The binder covers a surface of a Rhodomicrobium NUDIX hydrolase where exposed loops border a largely nonpolar patch of β-strand. It is a 74-residue minibinder that meets this surface with two helices and a C-terminal loop. All structures and effects on binding described here are computed predictions, not measurements, and they may be mistaken.

Target sequence: MSSFYPRAGVSIAVFRGSAVLLVRRGKAPYAGMWSLPGGAVLLGETAREAAGRELFEETGFLASALTLGDVADALARDDEGAVAVHYMIAVFAAEDVTGVLAAGGDAAEARFFTDEQRVRLVCTPGLETAIGNAKAALSKGSS

Starting binder sequence: GVAGLSPGERLRVQRALQRRMRALIAELDALAAKVERDGSRAAARASERDLRELRAIQDFLSENGFKINLPFKF

Co-folded model of the target and the binder:
């Protein structure tokens, strides 16, 4: 067994108009693939604190507000049926950010992509659902 | 295409492609480590080939309604 309990993670979808901020992963797992900024929640952090920290570390941005858009289960089993990966991931959405965009931490690149631009990327599993749910959460919050 | 495949045949295709995707992801992870260690241009080119194949598999699965059983990461 890989662990006794699921691990906690966060991801942050920053929207700017019709574009979303993605990072290209520089390290395992999924090196070379595009995903949302994010990472593990450290002991002693709230999910919001982890989201702010990861966003800054990987992209240089600070968000003025984070809206919870989804809690996703990243669960995978090996060929023998044993749990190989289990995360619970809080997916946050943001629009108003400050700072200068610069890839950092484990991110090799960071860029905004429109839906059309994103189609050609090799993206990590589950990315499109996370983006859609995050975008829907901002629409409800802005009414 | 995959039109006319039995449910068993579809499952075998899905599992084969998932095995290939896992292999490509593992190779990409190893190649990234090699590029970081020594700046290998050959490893960088191999990564680009692997990403193209991975994209082609993802497109095929999506176009044909297959599900992917890999850990989400986003």
């Amino acid at each position: 067994m890989s662990s006794f309990y699921p691990r906690a993670g966060v991801s942050i979808a920053v929207f700017r108009g019709s574009a979303v901020l993605l990072v290209r992963r520089g390290k395992a797992p999924y090196a070379g693939m595009w995903s949302l900024p994010g990472g593990a929640v450290l002991l002693g952090e709230t999910a919001r604190e982890a989201a702010g920290r990861e966003l800054f570390e990987e992209t240089g941005f600070l968000a003025s507000a984070l809206t919870l858009g989804d809690v996703a289960d990243a669960l995978a089993r090996d060929d023998e049926g044993a749990v190989a990966v289990h995360y619970m991931i809080a997916v946050f959405a943001a629009e108003d950010v400050t700072g200068v965009l610069a890839a950092g931490g484990d991110a090799a690149e960071a860029r905004f992509f429109t839906d059309e631009q994103r189609v050609r990327l090799v993206c990590t599993p589950g990315l499109e659902t996370a983006i859609g749910n995050a975008k829907a959460a901002l629409s409800k919050g802005s009414s | 295409g995959v039109a006319g495949l039995s449910p068993g045949e579809r499952l075998r295709v899905q599992r084969a492609l998932q095995r290939r995707m896992r292999a490509l992801i593992a190779e990409l992870d190893a190649l990234a480590a090699k590029v970081e260690r020594d700046g290998s241009r050959a490893a960088a080119r191999a990564s680009e080939r692997d990403l193209r194949e991975l994209r082609a598999i993802q497109d095929f699965l999506s176009e044909n309604g297959f599900k992917i059983n890999l850990p989400f990461k986003f």

Each trial makes one swap in the parent, meaning the best design up to that point. A swap is carried forward only when it improves on the parent.

Trial 1, L70K, gives a predicted loss. In the parent, Leu70 of the binder's C-terminal loop rests against target Pro125, whereas the lysine variant cannot be placed on the target with confidence. A proline ring offers a nonpolar surface and no partner for a charge, which probably suits leucine better.

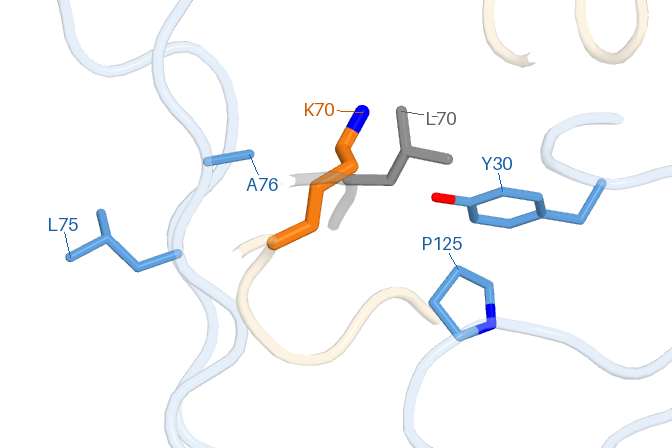
L70K, with the variant laid onto the parent's pose, showing the old side chain in gray, the new one in orange and target Tyr30, Leu75, Ala76 and Pro125 in blue. These views use one predicted model apiece and draw its polar contacts as dashes; the text goes by what most predictions agree on, which may be fewer bonds.

In trial 2, D29F brings a large predicted loss. Binder Asp29, in helix 1, lies against target Ala28 and Pro29 and hydrogen-bonds to the backbone of Tyr30 and Ala31. Phenylalanine is much bulkier and its side chain cannot accept such bonds, which may be why the variant has no reliable pose.

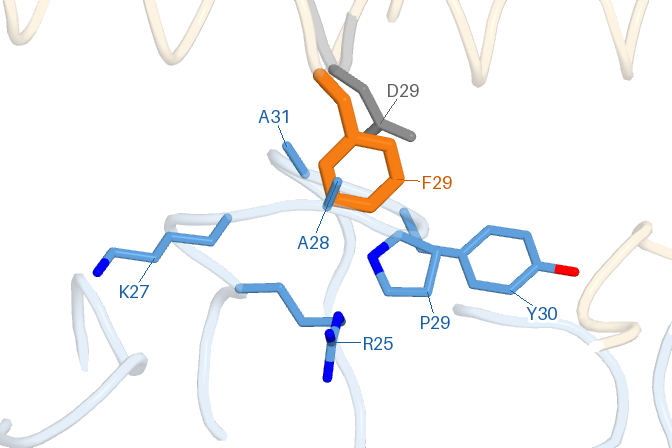
D29F overlaid on the parent's pose, beside target Ala28, Pro29, Tyr30 and Ala31.

Trial 3 makes the swap F74R, and the result is a predicted loss. The binder's last residue, Phe74, sits among target Ala72, Ile89, Val91, Gly126 and Ala130. Arginine finds no stable contact, and neighbouring binder Lys73 also leaves target Arg25 and Tyr30. A charged side chain seems poorly matched to this nonpolar patch, and its failure to settle may loosen the end of the loop.

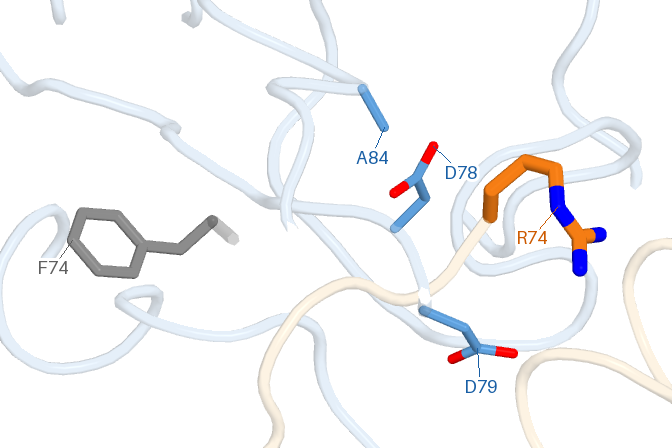
F74R, with the parent laid onto the variant's pose, near target Asp78, Asp79 and Ala84.

Trial 4, R55K, yields a predicted gain. Binder Arg55, in helix 2, touches target Arg120 and Val122 and hydrogen-bonds to the Arg120 backbone, placing like charges close together. Lysine keeps the packing, extends it to Leu121 and bonds instead to the backbone of Val119 and Leu121. Its compact ammonium group appears to reach these carbonyls with less repulsion from Arg120. Elsewhere, binder Lys73 stops packing against target Arg25. R55K is carried forward.

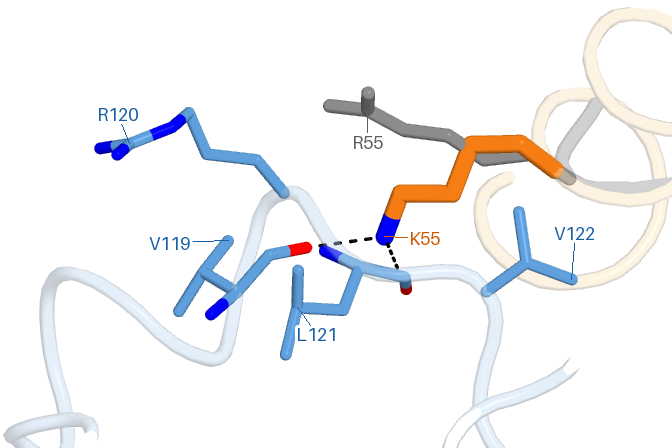
R55K beside target Val119, Arg120, Leu121 and Val122.

With Q58R, trial 5 shows a large predicted loss. Gln58 in binder helix 2 hydrogen-bonds to the backbone of target Cys123, while arginine only grazes Val122 and Cys123. Binder Lys55, a helical turn away, also loses its bonds to target Val119 and Leu121. The longer, positively charged side chain seems to disturb its neighbour as well as giving up its own bond.

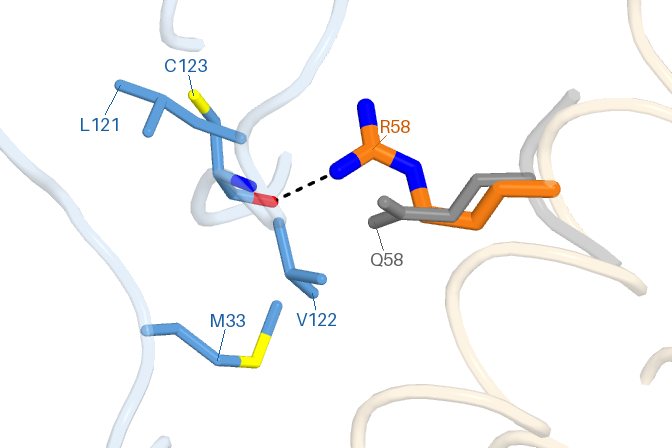
Q58R with target Met33, Leu121, Val122 and Cys123.

Trial 6 introduces L28Y, at a large predicted loss. Leu28 in binder helix 1 makes only glancing contact with target Ala31, yet the tyrosine variant has no dependable pose. So small a contact does not explain the result, although there may be too little room for an aromatic ring.

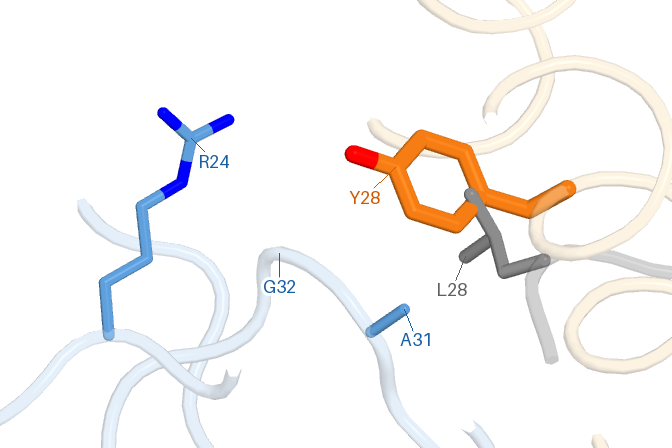
L28Y near target Arg24, Ala31 and Gly32.

In trial 7, F74S leads to a predicted loss. In the model of the current parent, binder Phe74 has shifted to lie against target Gly38, Gly39, Tyr87 and Ile89, with its backbone hydrogen-bonded to Arg25. Serine retains only the Ile89 contact. It is probably too small and polar to cover this surface.

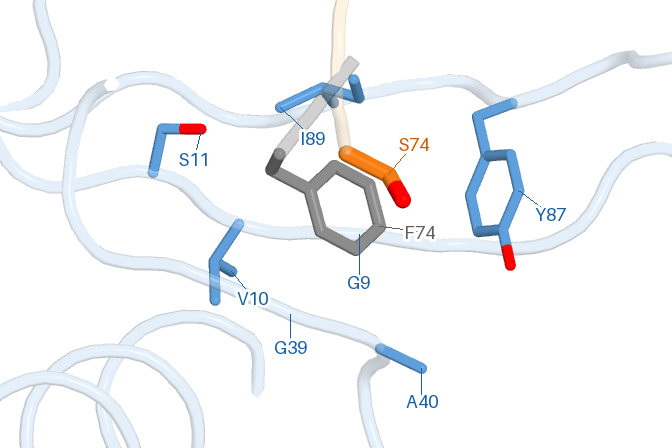
F74S among target Gly9, Gly39, Tyr87 and Ile89.

The swap in trial 8 is K73E, and it gives a predicted gain. Lys73 in the binder's loop lies against target Pro29 and Tyr30. Glutamate keeps these contacts and adds Val85, while binder Phe72 trades target Gly126 for Thr124. No salt bridge appears, but lysine sits close to target Arg25 in the starting model, so a negative charge may suit the surroundings better. K73E joins R55K in the parent.

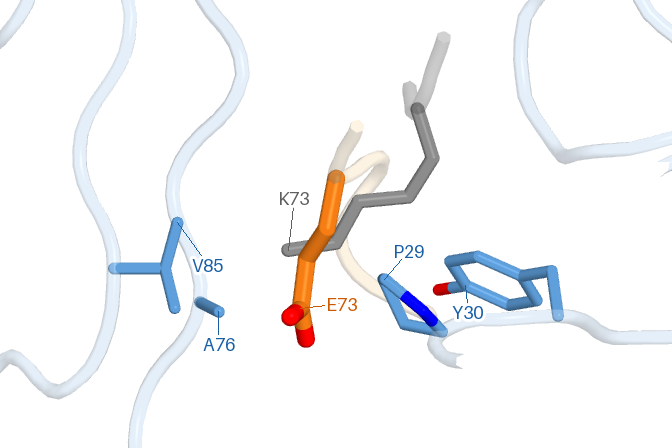
K73E with target Pro29, Tyr30, Ala76 and Val85.

Trial 9, L51Y, produces a large predicted loss. Leu51 in binder helix 2 packs against target Val122. Tyrosine instead touches Gly32 and hydrogen-bonds to the backbone of Ala31, on a different target loop. The new bond apparently does not make up for the lost fit between aliphatic side chains.

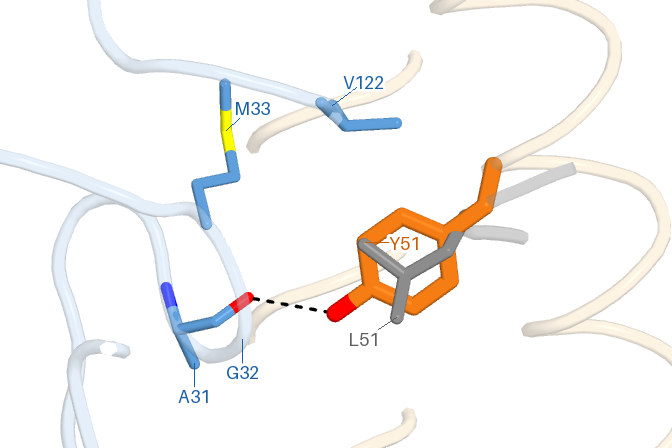
L51Y with target Ala31, Gly32, Met33 and Val122.

For D29L in trial 10, the outcome is a large predicted loss. Leucine is branched much like aspartate, but it cannot reproduce the bonds from binder Asp29 to the backbone of target Tyr30 and Ala31, and the variant's placement is uncertain. Taken with D29F, this suggests that the missing carboxylate matters more than added bulk.

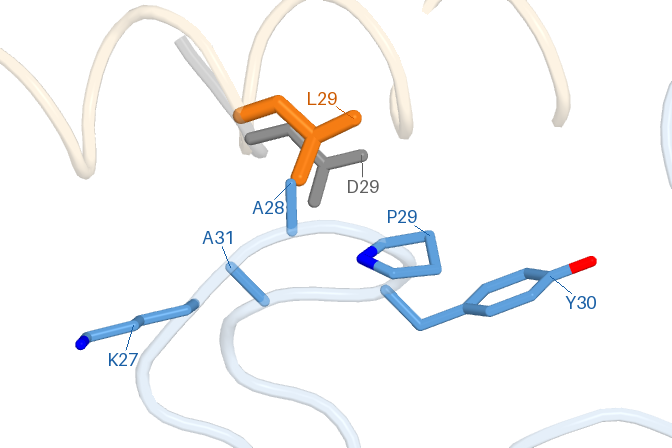
D29L overlaid on the parent's pose, beside target Lys27 through Ala31.

Trial 11 makes the swap K55M and incurs a large predicted loss. Binder Lys55 lies along target Arg120, Leu121 and Val122 and donates hydrogen bonds to the backbone of Val119 and Leu121. Methionine offers a similar flexible chain without the amino group, and no trustworthy pose emerges. Removing the positive charge near Arg120 is thus no help in itself, and the bonding tip seems to be needed.

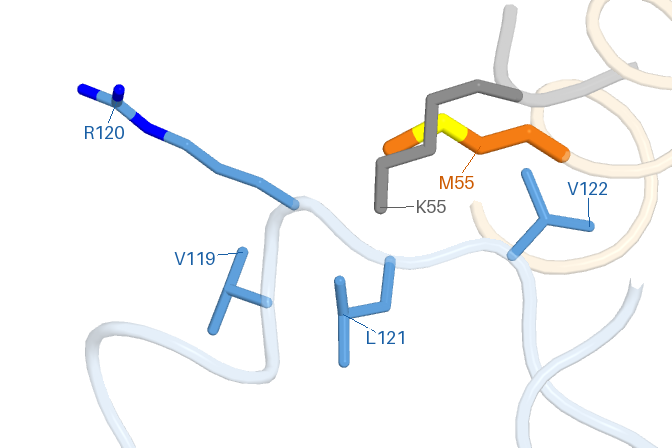
K55M alongside target Val119 through Val122.

In trial 12, F74W results in a predicted loss. At the binder's terminus, tryptophan touches the same target residues as the parent's phenylalanine: Gly9, Val10, Gly38, Gly39, Tyr87 and Ile89. It gains a hydrogen bond to the Gly38 backbone, but the bond from its own backbone to target Arg25 disappears. The larger ring may fit only by displacing the end of the chain.

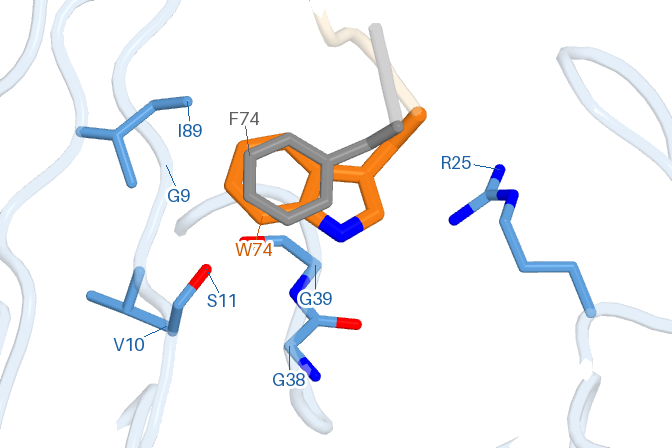
F74W among target Gly9, Val10, Arg25, Gly38, Gly39 and Ile89.

Trial 13, K55G, comes out as a large predicted loss. Without a side chain, binder position 55 merely brushes target Val122, giving up lysine's packing and its bonds to Val119 and Leu121. Glycine also tends to destabilize helices, which could add to the cost.

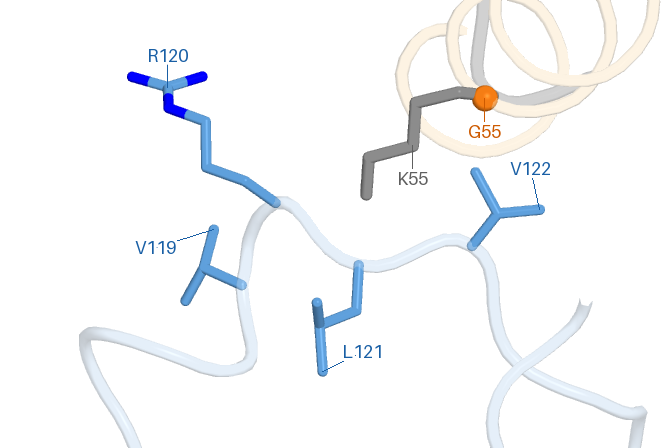
K55G next to target Val119, Arg120, Leu121 and Val122.

With L51N, trial 14 gives a large predicted loss. Asparagine puts a polar amide where binder Leu51 meets target Val122, and the complex can no longer be modelled with confidence. Since both a larger aromatic residue and a similarly sized polar one do poorly, this position probably needs a nonpolar side chain of moderate size.

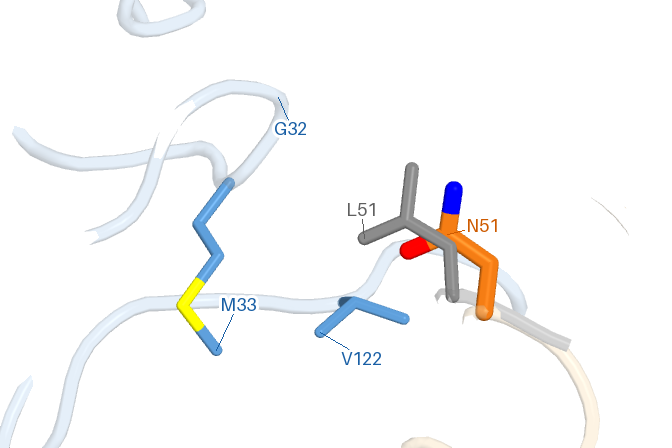
L51N near target Gly32, Met33 and Val122.

Trial 15 introduces F74P, for a predicted gain. Binder Pro74 gives up target Val10 and Gly38 but keeps Gly9, Gly39, Tyr87 and Ile89, along with the backbone hydrogen bond to Arg25. Binder Phe72 leaves target Thr124 and picks up Ser11, Gly126 and Leu127, while binder Glu73 loses Val85. Proline is nonpolar, compact and restricts the backbone, so it may hold the loop in a shape that seats Phe72 better. Arginine, serine and tryptophan at this position all lack the Arg25 bond. F74P is carried forward with R55K and K73E.

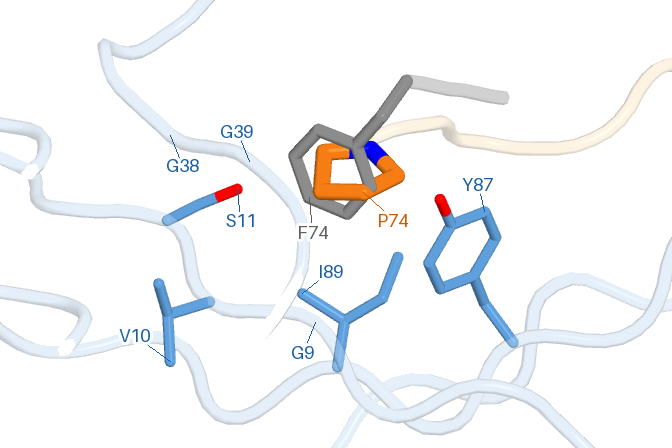
F74P among target Gly9, Val10, Gly38, Gly39, Tyr87 and Ile89.

In trial 16, E73K causes a predicted loss. The restored binder lysine keeps the contacts with target Pro29 and Tyr30 and even adds packing and a hydrogen bond to Tyr87, but binder Phe72 loses target Leu127. Glutamate is thus preferred in two different parents, which is consistent with charge mattering more here than an extra contact.

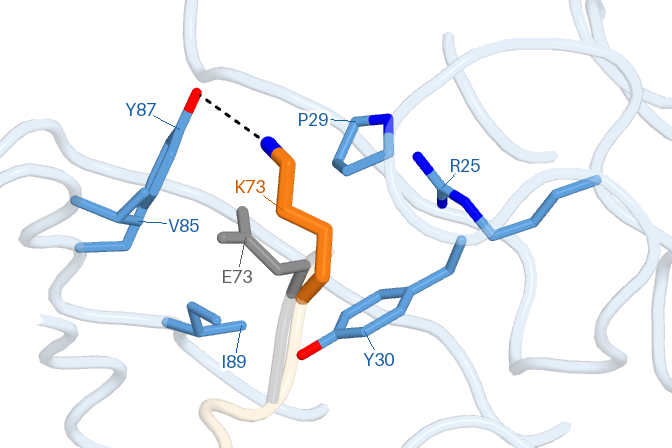
E73K with target Arg25, Pro29, Tyr30 and Tyr87.

Trial 17, F72M, leaves predicted binding essentially unchanged. Phe72 in the binder's loop contacts target Ser11, Ile89, Gly126, Leu127 and Ala130. Methionine keeps only Ile89, while binder Glu73 gains a contact with target Tyr87. The contacts do not readily explain why this costs so little, though a flexible nonpolar chain may be an adequate substitute. The parent keeps Phe72.

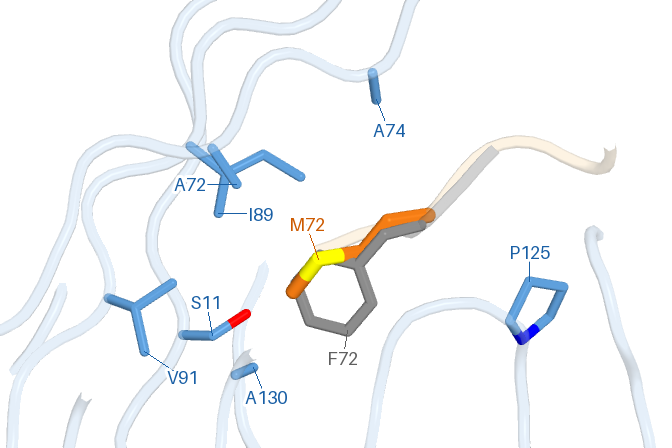
F72M among target Ser11, Ile89, Val91, Pro125 and Ala130.

Trial 18 makes the swap I25V, with a predicted loss. In binder helix 1, both isoleucine and valine lie against target Tyr30, and the contact that disappears is a distant one, between binder Phe72 and target Ser11. Valine, shorter by one carbon, may cover the tyrosine ring less fully, but the contacts leave the cause open.

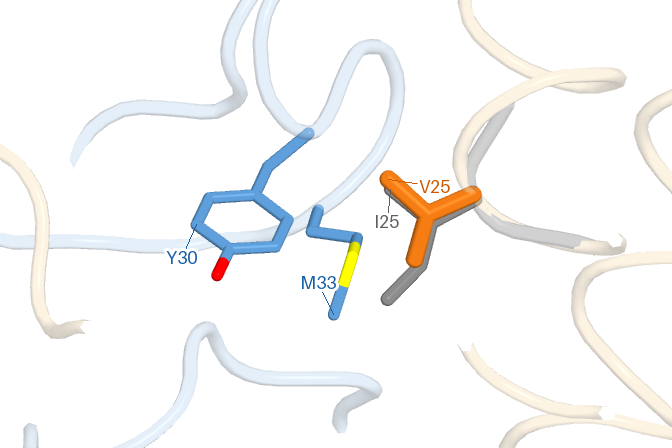
I25V beside target Tyr30 and Met33.

The best design overall is that of trial 15, carrying R55K, K73E and F74P. It shows a large predicted gain over the start, and its interface is modelled with confidence.

Final binder sequence: GVAGLSPGERLRVQRALQRRMRALIAELDALAAKVERDGSRAAARASERDLRELKAIQDFLSENGFKINLPFEP

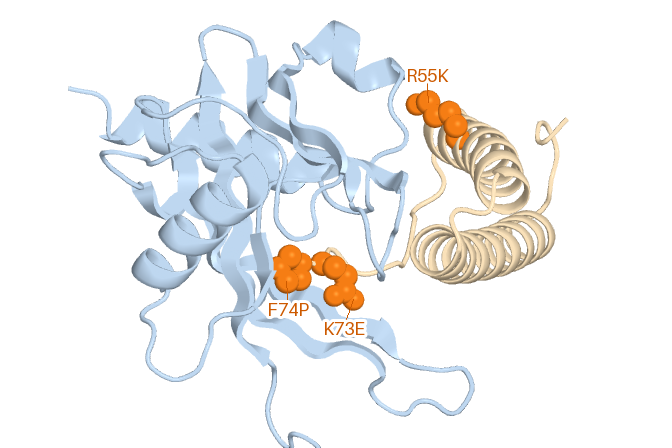
The whole final complex, with the target in pale blue, the binder in pale orange and the side chains changed by R55K, K73E and F74P as orange spheres.

Against this target, the predictions favor a binder whose helices hydrogen-bond to exposed loop backbone. Binder Asp29 supplies a short acceptor for target Tyr30 and Ala31, Lys55 a long, slim donor for target Val119 and Leu121, and Gln58 a neutral amide for target Cys123. Aliphatic side chains flank these bonds, with binder Ile25 on target Tyr30 and binder Leu51 on target Val122, while Leu70 in the binder's loop covers target Pro125. The final model also has binder Leu54 against target Met33 and Val122, the backbone of binder Pro71 bonded to target Tyr30, and a salt bridge from binder Glu36 to target Lys27, although no swap tests these.

At the binder's C-terminus, the predictions favor a sizeable nonpolar residue at 72, either phenylalanine or methionine, and glutamate over lysine at 73. At 74 they favor proline, followed by phenylalanine, with the backbone in reach of target Arg25. They disfavor replacing the hydrogen-bonding groups at 29 and 55 with nonpolar ones, shortening Ile25, putting tyrosine at 28 or 51 or asparagine at 51, adding positive charge at 58, 70 or 74, and ending the chain with serine or tryptophan.